The target was a pyridine nucleotide-disulfide oxidoreductase from a Thermoplasmata archaeon: MVVEKKEAISIIVYDNHFDKLMMPMIVAQGALAMGWEVNIFYTFFGLQGLMRKRNPKLPGMFRFFTGMIQKKMAKQKVMSYKEFMRSNIEMGAHIWACNMSMEMMGWKKKDMFEGVKVAGVAKYLDMSADASINLAFG

The starting binder was a 116-residue nanobody: QVQLQESGGGLVQAGGSLRLSCVASGRTDSILSMVWFRQAPGKERKFVAAILPFFDLYAESVKGRFTISRDNAKNTVHLQMNSLKPEDTAVYYCHSIVRLRGEQYWGKGTQVTVSS

Backbone model:
């Protein structure tokens, strides 16, 4: 049986470090510009990236490099990770928070970015089954 | 609602240049992105270049030869096309994604023909 593939990208994010949270944002915005459907599923530590009042983690030795990237982005009028997330949602990206991870962490949808939807692993698998591109960040 | 109108297409010799324009009207304050696509006869529409909220993006086949730019004062996006090749021959379409639900709008297209 051949599953029909569509112009869609499915991404799972399960890490809360800056590079693992930022790269999905860049890839998503490019895919949206190319006319693709974008689905991003956040689970485990990745769920922290959906919280309005939490910040991405910086790795120890990587902290210097991440700071330079953020400074350069601000100097060139590039906005923060949170503004990037809001932009992608406004452009039509589908952002999914894992319901089991929310329960484990005690985090609620009302504290997440506007437009975030809640789903379980079954939804992620459904989105991934017919997507042309599948990526994982963790 | 947003309306998009392309201009600047035409016939040019290989190695030459053209400058395409896309003028946006209507609810232009809602525009999040401006994108150029092209469609060669009998082929699928393909991405060319985009101005996005945080970066510009180019198809590999045009990188270094094409430059996308925006004149916000005139709600106009330009595609400067240099070092044109016959394989650049296509109808070029302007496309926009707007705020709220990611609605998409298309122009009618402008023909670019590059002769050898």
């Amino acid at each position: 049986m051949v599953v029909e593939k569509k112009e869609a990208i499915s991404i799972i994010v399960y890490d809360n470090h800056f590079d693992k949270l930022m790269m999905p944002m860049i890839v998503a915005q490019g895919a949206l510009a190319m006319g693709w459907e974008v689905n991003i599923f956040y689970t485990f530590f990745g769920l922290q990236g959906l919280m309005r009042k939490r910040n991405p983690k910086l790795p120890g030795m990587f902290r210097f490099f991440t700071g330079m990237i953020q400074k350069k982005m601000a100097k060139q009028k590039v906005m923060s990770y949170k503004e990037f997330m809001r932009s992608n949602i406004e452009m039509g990206a589908h952002i999914w928070a894992c319901n089991m991870s929310m329960e484990m962490m005690g985090w609620k949808k009302k504290d997440m970015f506007e437009g975030v939807k809640v789903a379980g692993v079954a939804k992620y698998l459904d989105m991934s089954a017919d997507a042309s591109i599948n990526l994982a960040f963790g | 609602q947003v309306q998009l109108q392309e201009s600047g297409g035409g016939l040019v010799q290989a190695g030459g240049s053209l400058r395409l324009s896309c003028v946006a009207s209507g609810r232009t304050d809602s525009i999040l992105s401006m994108v150029w696509f092209r469609q060669a006869p009998g082929k699928e529409r393909k991405f060319v270049a985009a101005i996005l909220p945080f970066f510009d993006l180019y198809a590999e086949s045009v990188k270094g030869r094409f430059t996308i730019s925006r004149d916000n004062a005139k709600n106009t996006v330009h595609l400067q096309m240099n070092s044109l090749k016959p394989e650049d021959t296509a109808v070029y379409y302007c496309h926009s994604i707007v705020r709220l639900r990611g609605e998409q709008y298309w122009g009618k297209g402008t023909q670019v023909t590059v002769s050898s």

The site was largely helical, centred on target residues Ile26 to Met34 and Glu83 to Met91. The binder's CDR2 lay across both stretches, its framework covered target Met34, and CDR1 and CDR3 met target Glu90 and Met91. Numbering is sequential along each chain and follows no antibody scheme. All structures and effects described here were computed, not measured.

## Mutant 1

The CDR1 mutation p.Ser33Ala made the binder more potent in the prediction, and the mutant became the running best. Both side chains only grazed target Met91, but binder Phe47 gained packing against target Ala33. Removing the hydroxyl may have let this nonpolar face settle closer.

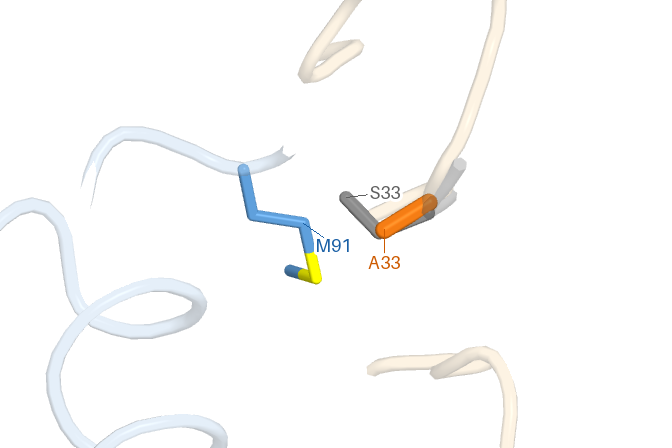
The p.Ser33Ala mutation beside target Met91, with the old side chain gray, the new one orange and the target blue. Here and below, any dashes link polar atoms that lie close in one sampled model; the text follows the consensus of the predictions, so the two can differ.

## Mutant 2

With p.Phe54Leu in CDR2, predicted binding deteriorated versus the running best. The ring had rested on target Glu83, Phe84 and Ser87. Leucine made a backbone hydrogen bond to target Gln29 but no longer reached Ser87, suggesting that this helix face suited the broader aromatic group.

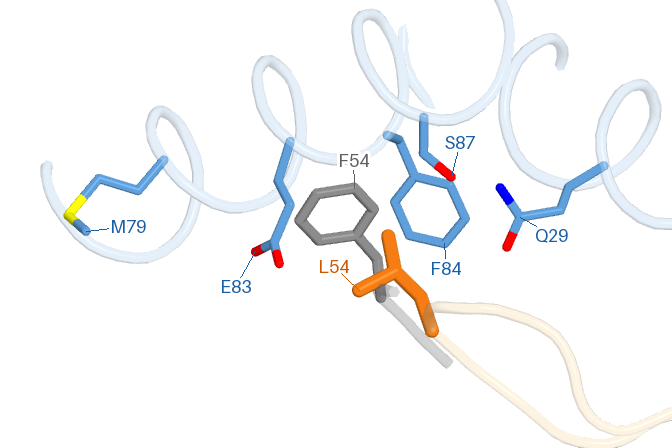
The p.Phe54Leu mutation with target Gln29, Glu83, Phe84 and Ser87.

## Mutant 3

The computed effect of p.Ala50Thr in CDR2 was strongly unfavorable. Either residue only brushed target Ala33, but binder Phe47 lost its packing there, and binder Pro53 came off target Met91. The branched side chain probably displaced its neighbours.

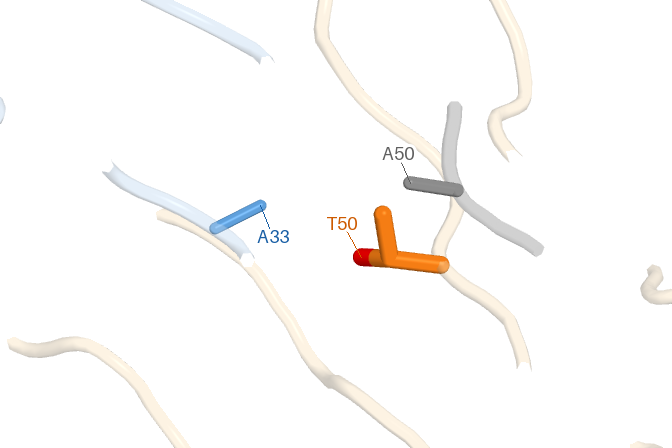
The p.Ala50Thr mutation beside target Ala33.

## Mutant 4

With p.Leu100Asn and p.Arg101Gly in CDR3, the modelled grip tightened, and both were kept. Leu100 had lacked a stable contact, while Arg101 had lain against target Gly92 and His94, hydrogen bonding to the latter. Both new residues instead formed backbone-to-backbone hydrogen bonds with target Glu90. Glycine's flexibility may have allowed this pairing, but neither mutation was tested alone.

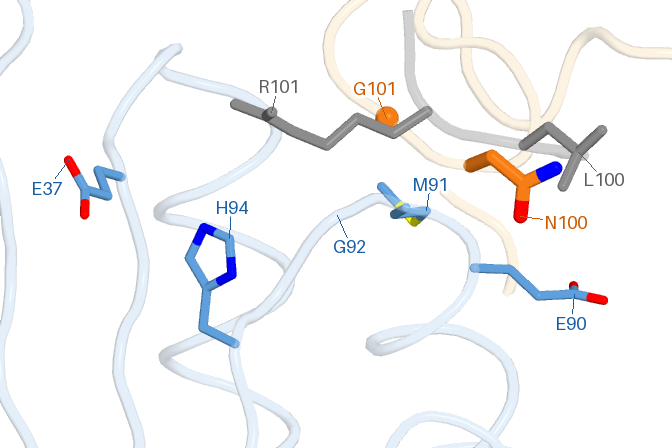
The p.Leu100Asn and p.Arg101Gly mutations with target Glu90, Gly92 and His94.

## Mutant 5

The CDR1 mutation p.Asp29Ser appeared to leave predicted binding about the same and was not retained. Neither residue engaged the target consistently, so the charge seemed to matter little.

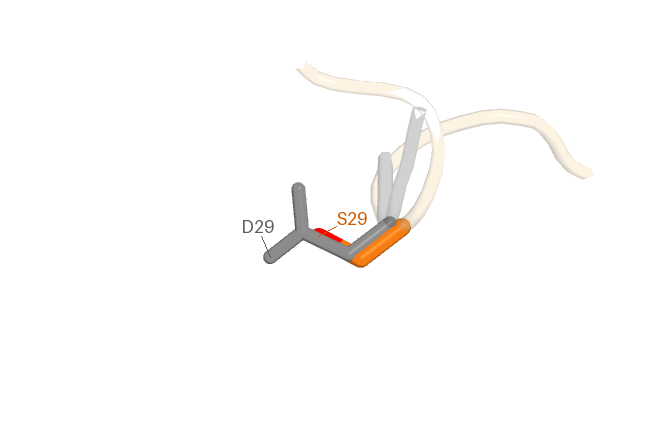
The p.Asp29Ser mutation, with no target residue close enough to draw.

## Mutant 6

Introducing p.Pro53Gly into CDR2 gave much looser predicted binding. Proline had sat against target Gln29 and Met91. Glycine held neither, and the backbone hydrogen bond from binder Phe54 to target Gln29 disappeared. Proline likely supplied both a packing surface and a constrained loop shape.

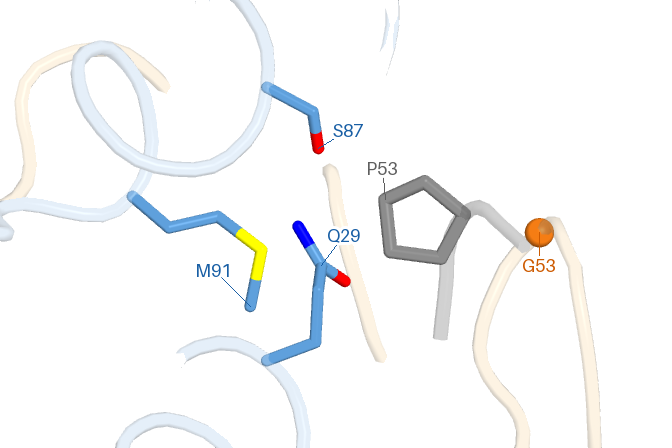
The p.Pro53Gly mutation with target Gln29, Ser87 and Met91.

## Mutant 7

Together, p.Val35Phe in CDR1 and p.Pro53Thr in CDR2 were predicted to render the binder far less potent than the running best. Valine had skimmed target Ala33, and proline had contacted target Gln29 and Met91. The mutant could not be placed reliably, so crowding by phenylalanine and loss of the proline ring both remained possible causes.

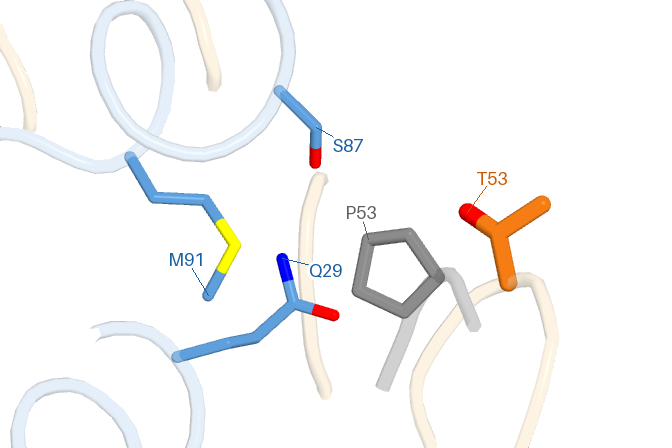
The p.Pro53Thr mutation laid onto the earlier pose, with target Gln29, Ser87 and Met91.

## Mutant 8

With p.Phe55Leu in CDR2 and p.Ile97Gly in CDR3, computed binding deteriorated sharply. Phe55 had covered target Ile26, Gln29 and Phe84, while Ile97 had leaned on target Met91. No dependable binding arrangement emerged. Both mutations removed hydrophobic surface, and either might have been responsible.

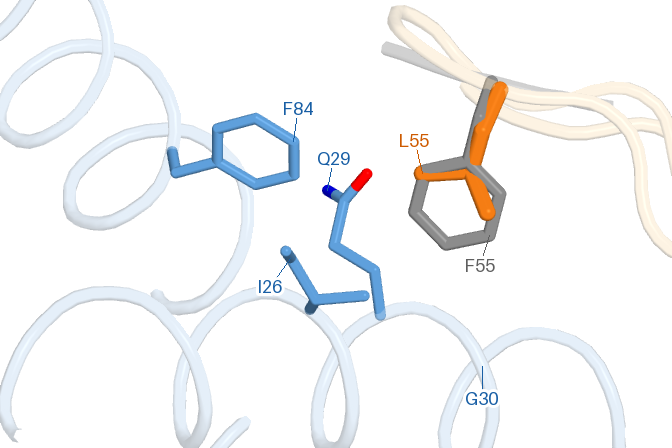
The p.Phe55Leu mutation with target Ile26, Gln29, Gly30 and Phe84.

## Mutant 9

The predicted effect of p.Glu103Gln in CDR3 was essentially null, and the running best stood. Neither the acid nor the amide made lasting contact with the target.

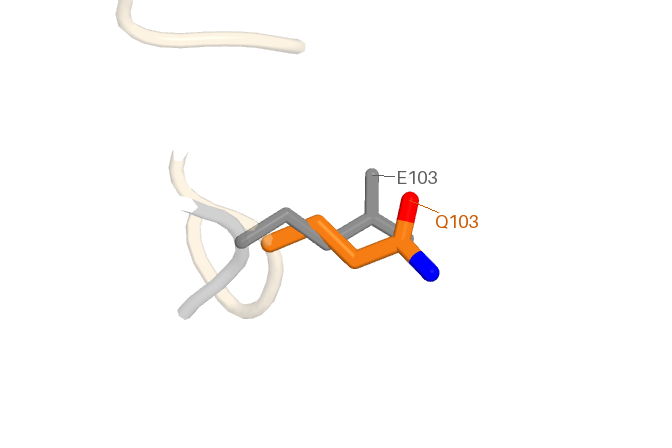
The p.Glu103Gln mutation, with no target residue within drawing range.

## Mutant 10

With p.Leu57Ile in CDR2 and p.Ile97Ala in CDR3, the modelled grip loosened greatly. Leu57 had covered target Gly30 and Ile97 had met target Met91, whereas the mutant's placement was uncertain. Shortening position 97 was again a suspect, although altered branching at 57 could also have spoiled the fit.

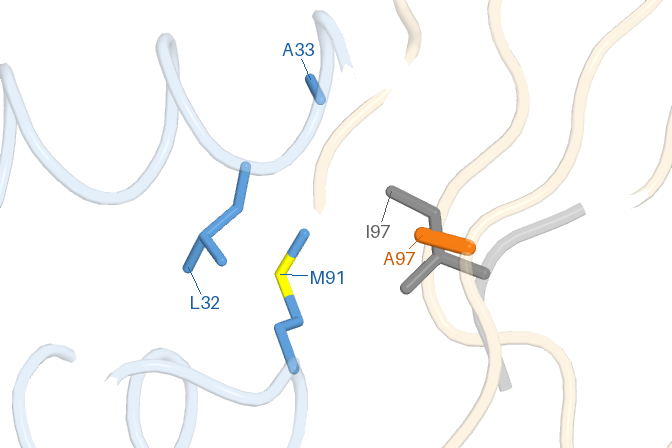
The p.Ile97Ala mutation with target Leu32, Ala33 and Met91.

## Mutant 11

The CDR3 pair p.Glu103Gln and p.Gln104Arg appeared to improve predicted binding and was carried forward. Position 103 stayed free of the target, but Arg104 hydrogen bonded to the backbone of target Leu32, where glutamine had held no contact. Binder Gly102 gained a backbone-to-backbone bond with target Glu90, although binder Glu44 came near the like-charged target Glu7. Since p.Glu103Gln alone had been neutral, arginine's longer reach was the likelier source of the gain.

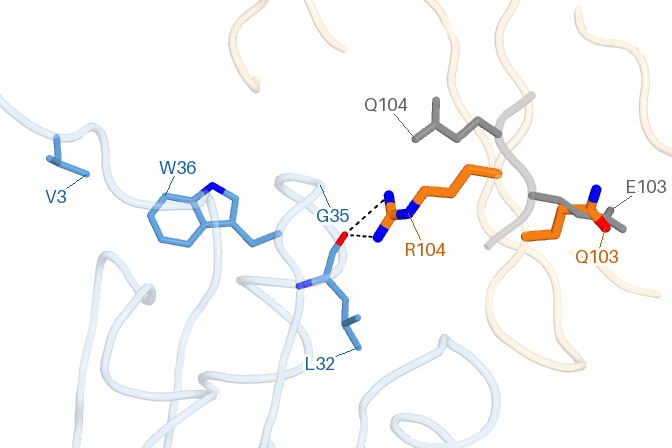
The p.Glu103Gln and p.Gln104Arg mutations with target Leu32, Gly35 and Trp36.

## Mutant 12

Introducing p.Leu32Pro in CDR1 and p.Ile97Val in CDR3 gave far looser computed binding. Both positions still met target Met91, but proline lost leucine's packing on target Glu90. Binder Val35 gained packing on target Ala33 as binder Phe47 lost it, and binder Phe54 lost its bond to target Gln29. These scattered changes suggested a shifted binding face, attributable to either mutation or both.

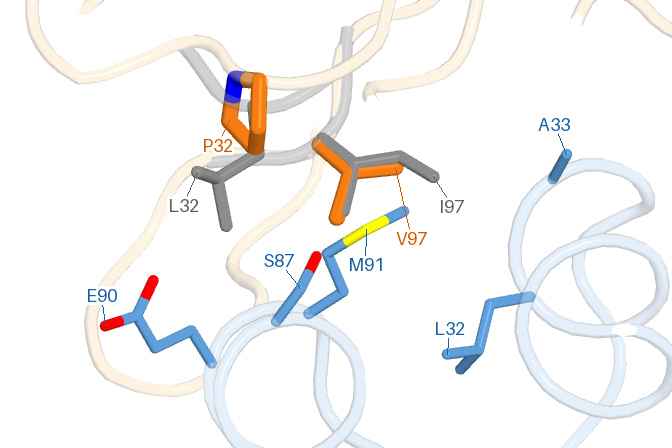
The p.Leu32Pro and p.Ile97Val mutations with target Ala33, Glu90 and Met91.

## Mutant 13

Combining p.Leu52Val in CDR2 with p.Arg99Asn in CDR3 left the binder about as potent in the prediction, and neither was adopted. Valine kept contact with target Gln29 but not Ala33, and asparagine gave up the salt bridge to target Glu90. New packing of binder Phe55 on target Gly30 and binder Leu57 on target Met34 may have compensated.

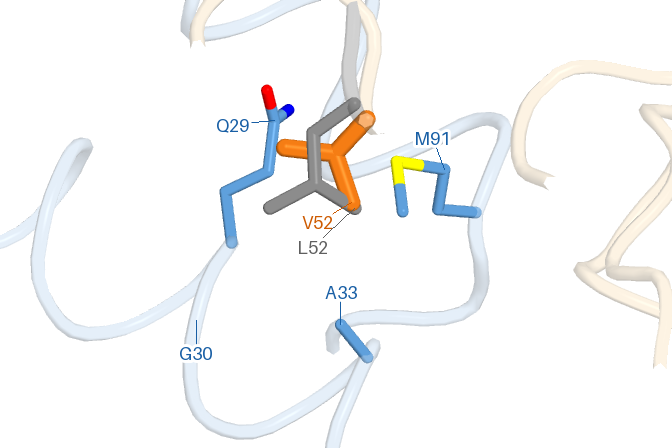
The p.Leu52Val mutation with target Gln29, Gly30 and Ala33.

## Mutant 14

With p.Leu57Phe in CDR2 and p.Arg104Gly in CDR3, predicted binding fell below the running best. Phenylalanine kept target Gly30 and added Met34, but the hydrogen bonds from binder 104 to target Leu32 and from binder Gly102 to target Glu90 vanished. Those losses plausibly outweighed any benefit from the larger ring.

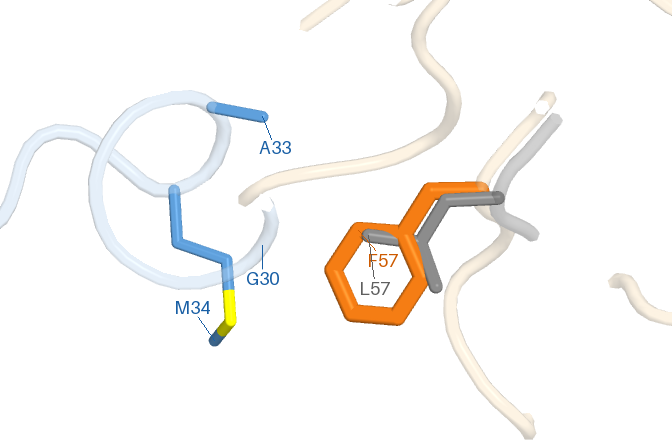
The p.Leu57Phe mutation with target Gly30, Ala33 and Met34.

## Mutant 15

The computed effect of p.Leu52Ile in CDR2 with p.Asn100Arg in CDR3 was unfavorable. Isoleucine preserved packing on target Gln29 and Ala33, and position 100 still only grazed target Glu90. Binder Phe55 and Leu57 even gained target Gly30 and Met34, respectively, so the contacts did not explain the decline.

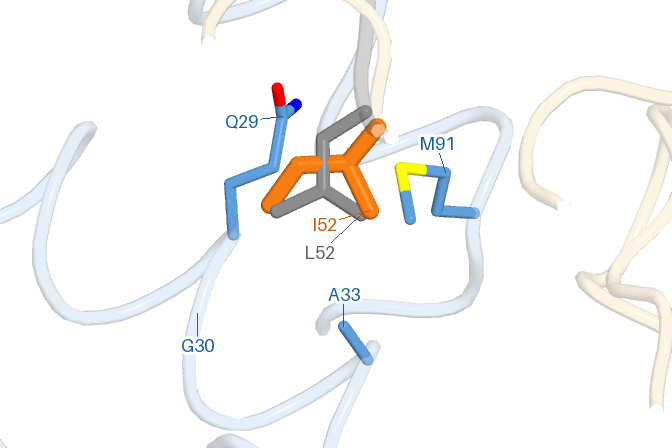
The p.Leu52Ile mutation with target Gln29, Gly30 and Ala33.

## Mutant 16

With p.Leu52Asn in CDR2 and p.Gly101Asp in CDR3, the modelled grip loosened drastically. Leucine had packed against target Gln29 and Ala33, and glycine had bonded to the backbone of target Glu90. The mutant yielded no trustworthy complex. A polar amide in a nonpolar contact, or an acid beside Glu90, could each have been costly.

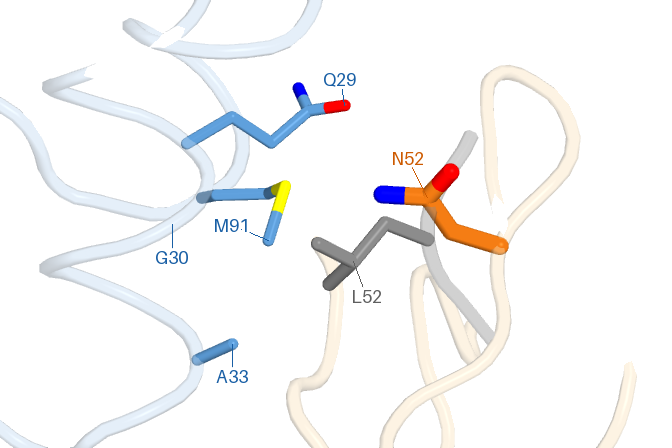
The p.Leu52Asn mutation laid onto the earlier pose, with target Gln29, Gly30 and Ala33.

## Mutant 17

The CDR3 pair p.Val98Asn and p.Arg104Ile appeared to impair predicted binding. Position 98 remained at the fringe of target Glu90, while isoleucine, lacking a side-chain donor, lost the bond to target Leu32. This again suggested a role for arginine without isolating it.

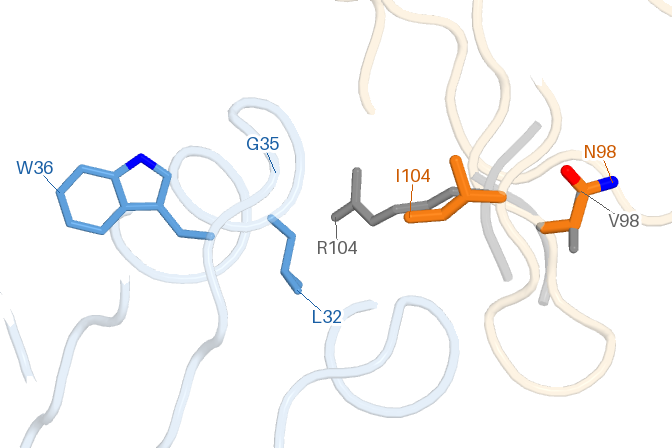
The p.Val98Asn and p.Arg104Ile mutations with target Leu32, Gly35 and Trp36.

## The resulting design

The overall best was mutant 11: QVQLQESGGGLVQAGGSLRLSCVASGRTDSILAMVWFRQAPGKERKFVAAILPFFDLYAESVKGRFTISRDNAKNTVHLQMNSLKPEDTAVYYCHSIVRNGGQRYWGKGTQVTVSS

It carried p.Ser33Ala, p.Leu100Asn, p.Arg101Gly, p.Glu103Gln and p.Gln104Arg. Its interface was modelled with confidence, and it was predicted to bind far better than the starting nanobody.

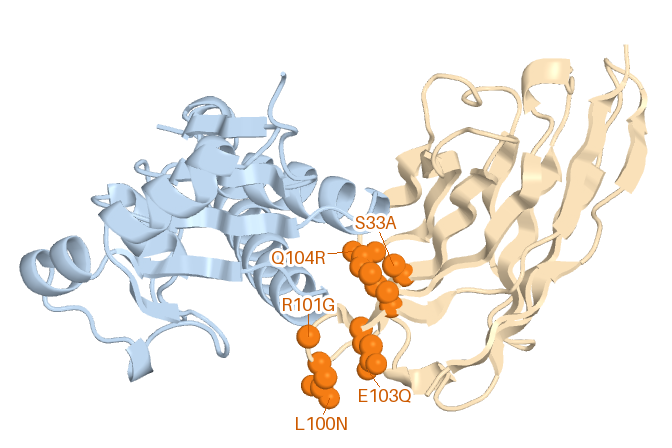
The whole final complex, with the target pale blue, the binder pale orange and the mutated side chains as orange spheres.

The predictions favored a broad hydrophobic face against the target helices. In binder CDR2, this meant a rigid Pro53 at target Gln29 and Met91, aromatic Phe54 and Phe55 around target Phe84, and nonpolar residues at 52 and 57. Binder Leu32 and Ile97 shared target Met91, and framework Phe37 and Phe47 covered target Met34. Alanine was preferred to serine at binder position 33 and to threonine at 50.

Around that core, the predictions favored hydrogen bonds to the target backbone: binder Gly101 and Gly102 at target Glu90, and a long donor, Arg104, at target Leu32. The salt bridge from binder Arg99 seemed dispensable in the one pairing tried, and removing the charge at binder 29 or 103 made little difference.

The clearest binder changes to avoid were replacing Pro53 with glycine, enlarging Ala50 and shrinking Phe54. Trimming Ile97 or Phe55, replacing Arg104, and placing a polar residue at 52 or an acid at 101 were also disfavored, though only on the evidence of double mutants.